The target is a DUF5615 domain-containing protein from Azospirillum.

Target sequence: MFFLLDENVAKCCAEPTPVYTAQRSIHVEGLGPQAPDLDIFRFVLAAGCILVTKDGDDFESIMREWGEPVPMVVFPGATRAAEQRSLLLRAAAIIEDEVRQAPVRQFTFDGDGTLVSYDF

Starting minibinder sequence: NEEEDEREAAELYRELMRLLQLFRARLYEASRFGGGNREEDRELKRRIRDKVDEAYERVRSGRLSEENRLILQNVADNAERILYNAERRRERRQ

Folding the sequences together gives this model.
Amino acid sequence: MFFLLDENVAKCCAEPTPVYTAQRSIHVEGLGPQAPDLDIFRFVLAAGCILVTKDGDDFESIMREWGEPVPMVVFPGATRAAEQRSLLLRAAAIIEDEVRQAPVRQFTFDGDGTLVSYDF
Amino acid sequence: NEEEDEREAAELYRELMRLLQLFRARLYEASRFGGGNREEDRELKRRIRDKVDEAYERVRSGRLSEENRLILQNVADNAERILYNAERRRERRQ
């Protein structure tokens, strides 16, 4: 599975791992630095990847207006950089299994760092 | 030697990631403008498949550390999934 990392996600999340692949939106041709959230959303929709962001509310608003949701992982705003990578590493296999069963799901982490699905 | 094998696997990982980035960018461009360049897309898919085949050969060789083997296998599996999904989308729209 492939994560597209919004600019506010720690860059260490894009380092090679055995359990997922990821790329930062700033390195994607056609997006780049300071890409509008709508453009990031449209890229995720077209490329069929999973969005990772700290700004879940912004993308939830876009999905409501656009009428086509994408799978998304939202870090709580207080999540530190090293914690973000650790959470993705632990959650990646679970996210892959859940998206395979229901392709459009939204995820976040509770106070214990446990992956939880949510609706908006 | 093992160091050379690991360096070559890392280079193959980076090249495959670069090709996949190009492919995703073309999917995005096509979604915005209603089309693409069929010859360029065919060539890009062929290059991706060639790199995936090379990646699996290196994975099967037994010459990589377990971590780097899994890293390379993971990107190759991702590449096959992306190509498969893109072909299915195209078939549904034709």

All structures and binding outcomes described here are computed predictions, not experimental measurements.

The first variant, p.Tyr13Ser/p.Val75Thr, greatly underperforms the starting design in silico. Binder Tyr13, on helix 1, rests against target Pro16, a contact that serine loses. On helix 3, threonine at position 75 only grazes target Thr21, where valine fits closely. Both edits remove nonpolar contact, so either could be responsible.

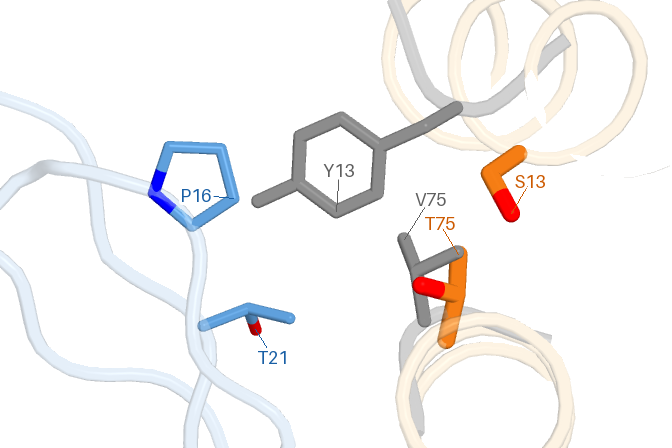
Binder edits p.Tyr13Ser/p.Val75Thr, with old side chains in gray, new ones in orange, and target Pro16 and Thr21 in blue. Here and below, any dashes link polar atoms that lie close in one sampled model; the text goes by what most predictions agree on, which may be fewer bonds.

The variant p.Asn78Ser/p.Arg81Gln is expected to be a stronger binder and becomes the parent sequence. Serine preserves the hydrogen bond to target Thr21. Glutamine gives up a salt bridge to target Glu96 but also removes a positive charge near target Arg100. Binder Asn74 gains a hydrogen bond to the backbone of target Thr17 and contact with target Val19, suggesting that helix 3 sits more snugly.

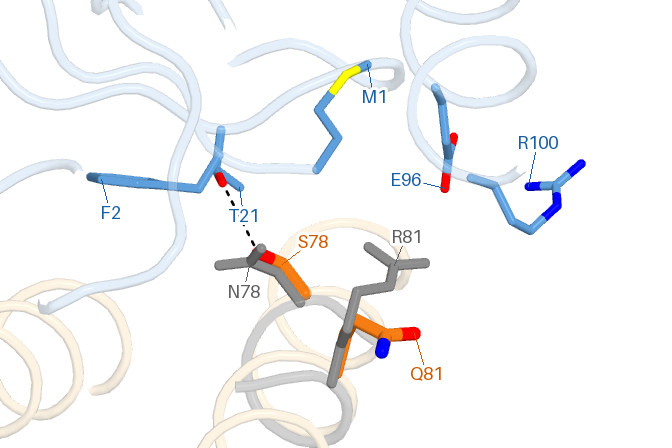
Binder edits p.Asn78Ser/p.Arg81Gln with target Thr21, Glu96 and Arg100.

With p.Leu22Tyr/p.Ser31Gln, the design underperforms the parent sequence by a wide margin in silico. Tyrosine, like leucine, only brushes target Glu29. Glutamine reaches target Ala46, but binder Met17 loses contact with target Thr21. The larger side chains may shift helix 1, though the contacts hardly explain so large a drop.

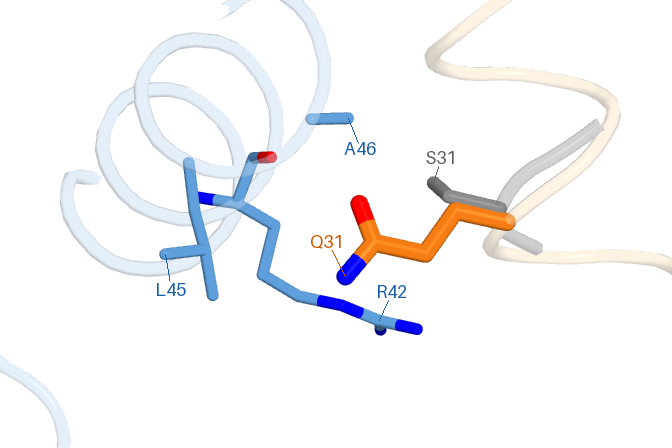
Binder edit p.Ser31Gln with target Arg42, Leu45 and Ala46.

The pair p.Tyr28Met/p.Ser31Ala is expected to give a much weaker binder. In the parent sequence, Tyr28 lies against target Leu31, Arg42 and Phe43, while binder Ser31 is peripheral. The variant cannot be placed reliably on the target, so its contacts are unknown. Loss of the broad aromatic ring is a plausible cause.

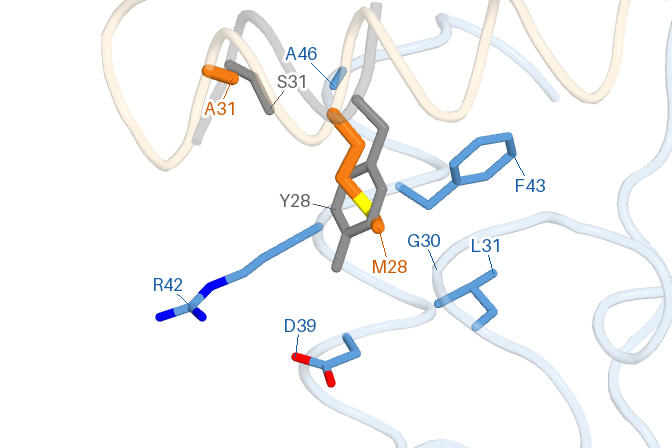
Binder edits p.Tyr28Met/p.Ser31Ala with target Leu31, Arg42, Phe43 and Ala46.

In silico, p.Arg24Val/p.Ala25Leu underperforms severely. Binder Arg24 stretches across target Phe2, Phe43 and Ala47 and hydrogen-bonds to target Gln23; the shorter valine reaches only Phe43 and Ala47. Leucine meets target Gly30, while binder Tyr28 loses target Leu31 and Phe43. New polar links to target Asp39 apparently cannot replace that hydrophobic contact.

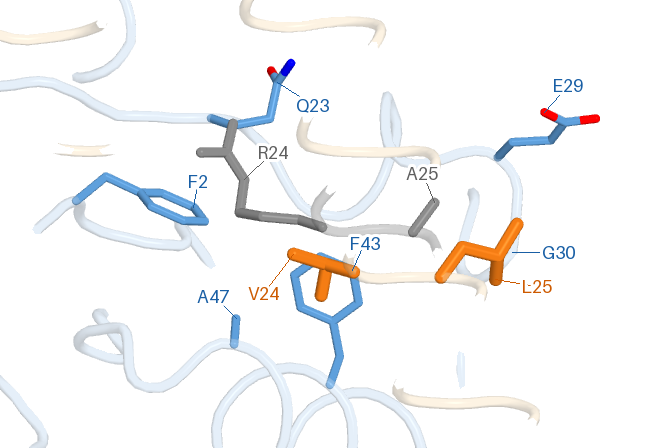
Binder edits p.Arg24Val/p.Ala25Leu with target Phe2, Gln23, Gly30, Phe43 and Ala47.

The variant p.Leu27Met/p.Tyr28Phe is expected to be a far weaker binder than the parent sequence. Methionine settles against target Ala47, and phenylalanine keeps the tyrosine's partners while adding target Gly30. Binder Met17 separates from target Thr21, but otherwise the contacts offer little explanation.

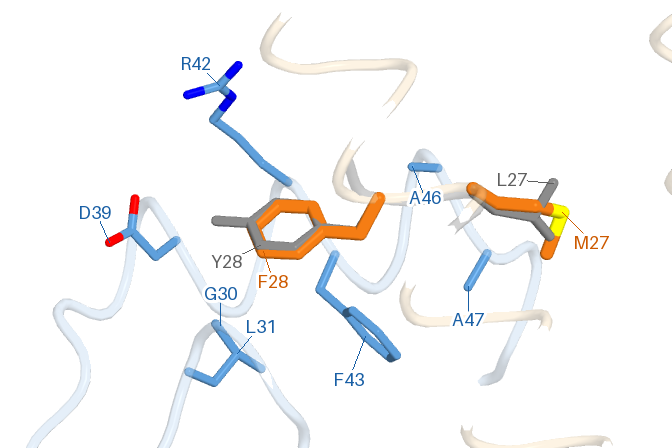
Binder edits p.Leu27Met/p.Tyr28Phe with target Gly30, Leu31, Arg42, Phe43 and Ala47.

Next, p.Tyr28Met/p.Leu70Ile greatly underperforms in silico. The edits remove the ring lying against target Leu31, Arg42 and Phe43 and reshape the side chain touching target Pro18. No dependable binding arrangement emerges. Both variants with binder Met28 share this result, which implicates that edit without isolating it.

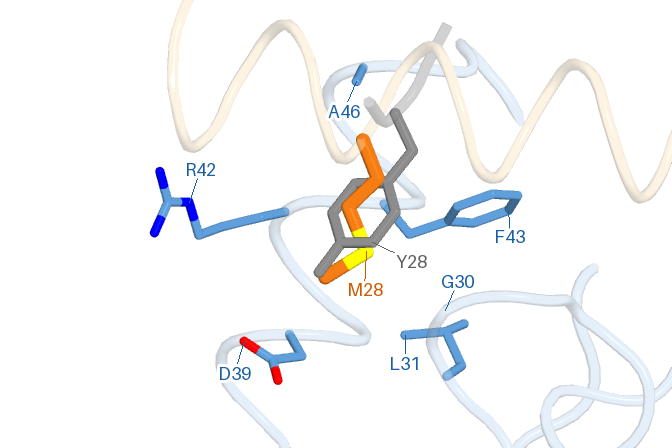
Binder edit p.Tyr28Met with target Leu31, Arg42 and Phe43.

Combining p.Ile71Trp/p.Arg89Gly is expected to make a much weaker binder. Tryptophan covers target Pro16, Thr17 and Pro18, as isoleucine does, but binder Tyr13 and Leu70 lose their hold on those prolines, perhaps through crowding. Glycine forfeits a hydrogen bond to the backbone of target Ala46 and may loosen the helix. New backbone hydrogen bonds at target Val19 and Gly48 seem not to compensate.

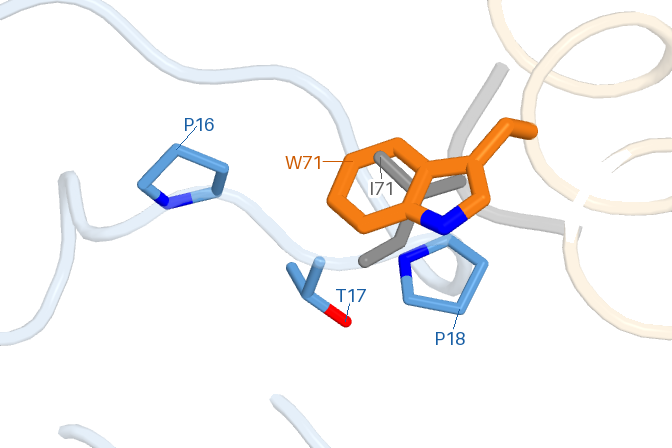
Binder edit p.Ile71Trp with target Pro16, Thr17 and Pro18.

The variant p.Arg24Met/p.Ala25Ser greatly outperforms in silico and becomes the new parent sequence. Methionine loses arginine's hydrogen bond to target Gln23, but keeps target Phe2, Phe43 and Ala47 and adds Cys49. A flexible, uncharged chain probably suits this hydrophobic patch better. Serine stays small while hydrogen-bonding to the backbone of target Glu29. Nearby, binder Leu20 gains target Phe2, binder Gln21 moves from target Gln23 to Val28, and binder Arg32 forms a salt bridge with target Asp39. Either edit, or both, may drive the gain.

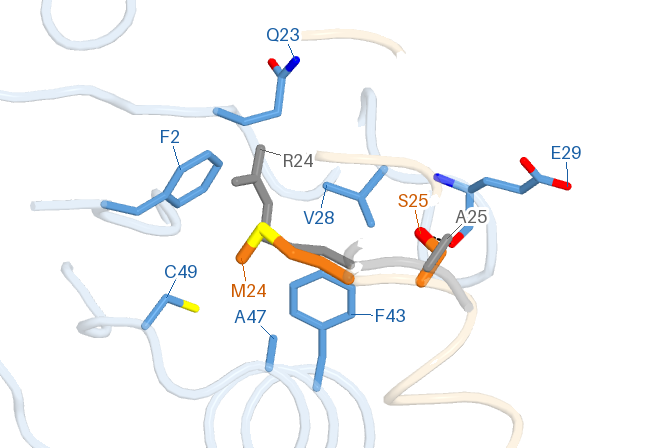
Binder edits p.Arg24Met/p.Ala25Ser with target Phe2, Glu29, Phe43, Ala47 and Cys49.

With p.Glu29Phe/p.Gln73Glu, predicted binding is essentially unchanged, and the parent sequence stays. Phenylalanine replaces a like-charge encounter with target Glu29 by contact with that residue and target Gly30, yet this brings no evident benefit. Binder position 73 has no lasting target contact in either form.

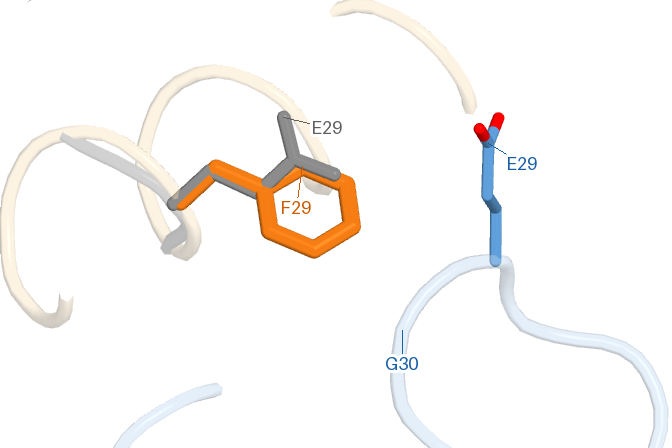
Binder edit p.Glu29Phe with target Glu29 and Gly30.

The pair p.Leu27Phe/p.Tyr28Ser underperforms heavily in silico. Binder Tyr28 now spans target Gly30, Leu31, Arg42 and Phe43, of which serine retains only Phe43. Binder Met24 also loses target Cys49. The new phenylalanine meets target Ala46, but a ring at the neighboring position appears to be no substitute.

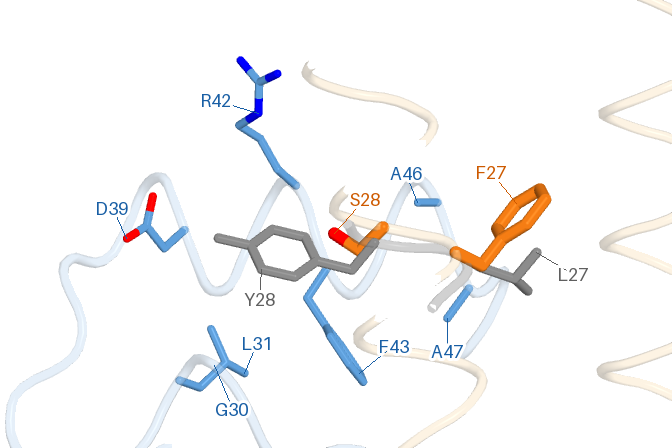
Binder edits p.Leu27Phe/p.Tyr28Ser with target Gly30, Leu31, Arg42, Phe43 and Ala46.

In silico, p.Leu22Lys/p.Val75Thr roughly matches the parent sequence and is not kept. Lysine gives up a glancing contact with target Glu29, and both valine and threonine only skim target Thr21. This tolerance hints that losing binder Tyr13 is the costlier edit in the first variant, although the backgrounds differ.

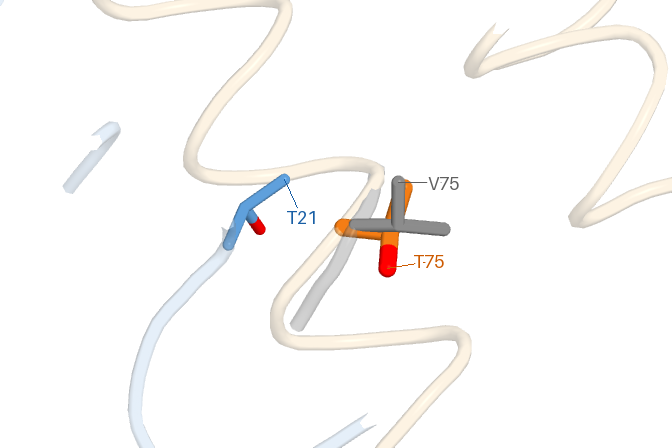
Binder edit p.Val75Thr with target Thr21.

Applied to the current parent sequence, p.Leu27Met/p.Tyr28Phe is expected to bind about equally well and is not carried forward. Methionine grazes target Ala46. Phenylalanine preserves the ring's contacts and adds target Asp39, while binder Arg32 loses its salt bridge to that residue. The same pair is very costly in the earlier background, so its effect appears to depend on binder positions 24 and 25.

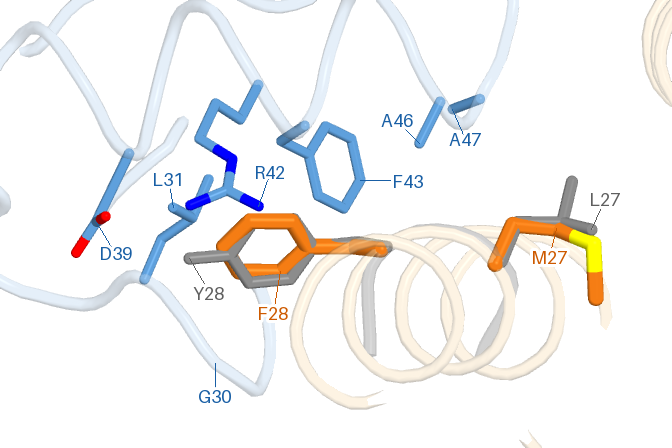
Binder edits p.Leu27Met/p.Tyr28Phe with target Leu31, Asp39, Arg42, Phe43 and Ala46.

The variant p.Met24Tyr/p.Ser78Asn is expected to be a weaker binder. Tyrosine touches the same hydrophobic patch as methionine, but its bulk may displace its neighbors: binder Tyr28 loses target Gly30 and Leu31, and the salt bridge to target Asp39 disappears. Asparagine keeps the hydrogen bond to the backbone of target Met1 but drops the one to target Thr21, which may also contribute.

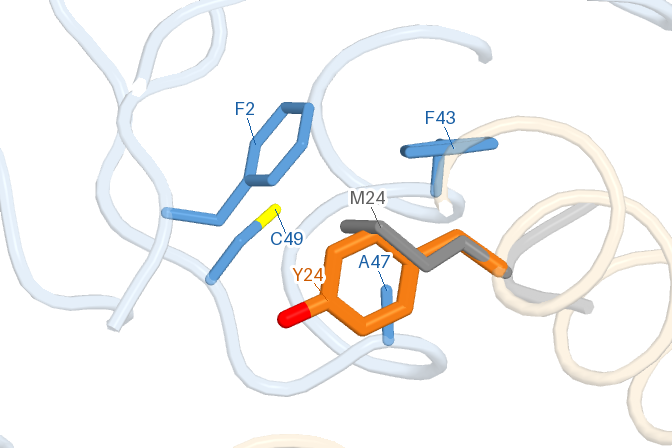
Binder edit p.Met24Tyr with target Phe2, Phe43, Ala47 and Cys49.

With p.Tyr28Ile/p.Val75Met, the design greatly underperforms in silico. Of the tyrosine's partners, isoleucine retains only target Phe43. Methionine gains closer contact with target Thr21, but binder Met17 loses that residue, and binder Met24 loses target Cys49. Hydrophobicity alone seems insufficient at binder position 28.

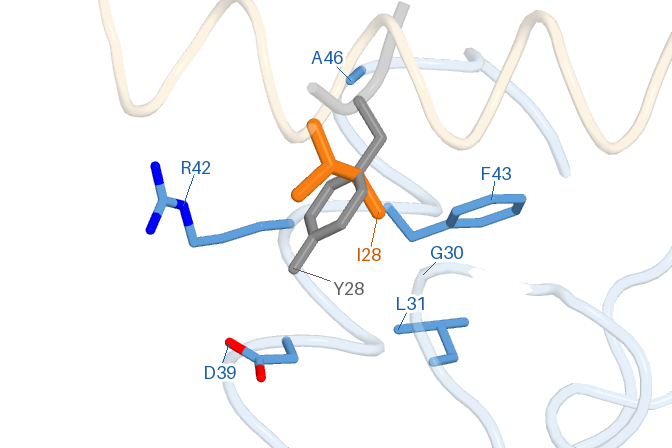
Binder edit p.Tyr28Ile with target Gly30, Leu31, Arg42 and Phe43.

The edits p.Leu27Met/p.Glu57Asp leave predicted binding about the same and are not retained. Methionine, like leucine, makes only marginal contact around target Ala46. Binder position 57, on helix 2, does not engage the target with either acidic residue.

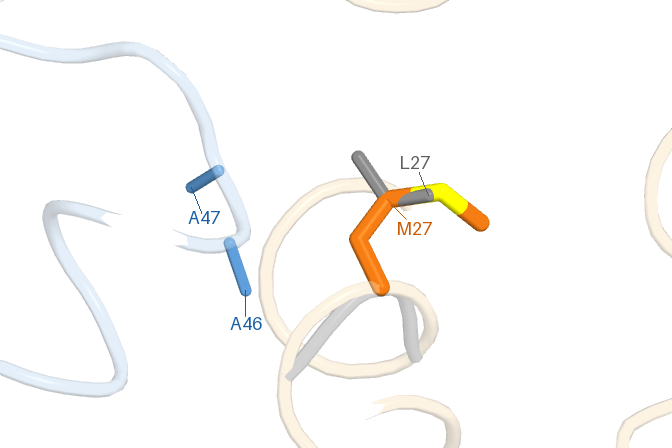
Binder edit p.Leu27Met with target Ala46 and Ala47.

The variant p.Asn74Ser/p.Arg89His performs on a par with the parent sequence in silico and is not adopted. Serine keeps contact with target Pro18 and the hydrogen bond to the backbone of target Tyr20, but loses the bonds to target Thr17 and Thr21. Histidine lacks arginine's bonds to the backbone of target Leu45 and Ala46. These lost hydrogen bonds may add little, perhaps because water can replace them.

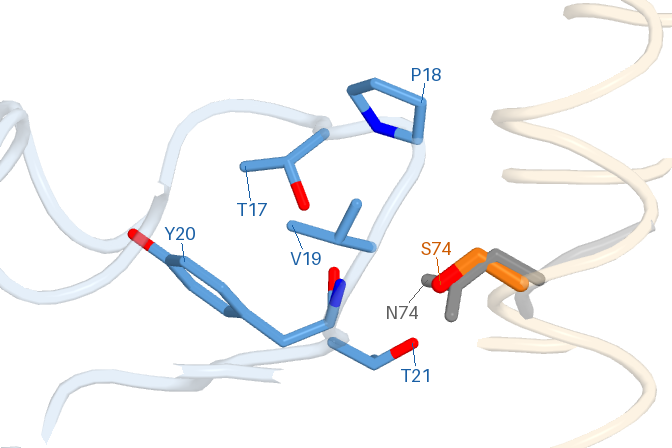
Binder edit p.Asn74Ser with target Thr17, Pro18, Val19, Tyr20 and Thr21.

The best design overall carries p.Arg24Met/p.Ala25Ser/p.Asn78Ser/p.Arg81Gln. Its interface is modelled with confidence, and it is expected to be a much stronger binder than the starting design.

Final sequence: NEEEDEREAAELYRELMRLLQLFMSRLYEASRFGGGNREEDRELKRRIRDKVDEAYERVRSGRLSEENRLILQNVADSAEQILYNAERRRERRQ

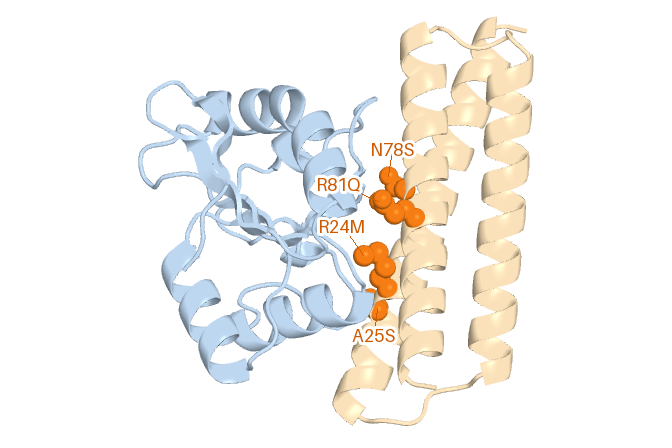
The final complex, with the target in pale blue, the binder in pale orange, and side chains that differ from the start as orange spheres.

Against this target, the predictions favor an interface centered on binder positions 24, 25 and 28 of helix 1. They prefer flexible, nonpolar Met24 against target Phe2, Phe43, Ala47 and Cys49, paired with a small binder Ser25 that bonds to the backbone of target Glu29. Binder position 28 calls for an aromatic ring across target Gly30, Leu31, Arg42 and Phe43. Tyrosine is the safer choice, since phenylalanine is tolerated only in the background with binder Met24 and Ser25.

Around target Pro16 to Thr21, the predictions favor keeping binder Tyr13, Leu70 and Ile71 against the prolines, with small hydrogen-bonding residues at binder positions 74 and 78 and a neutral Gln81 accompanying Ser78. Binder positions 29, 57 and 73 appear to tolerate the edits tried. The choices to avoid, each inferred from paired edits, are a nonaromatic residue at binder position 28, valine at 24 together with leucine at 25, and bulky rings at 24 or 71, which preserve their own contacts while their neighbors lose theirs.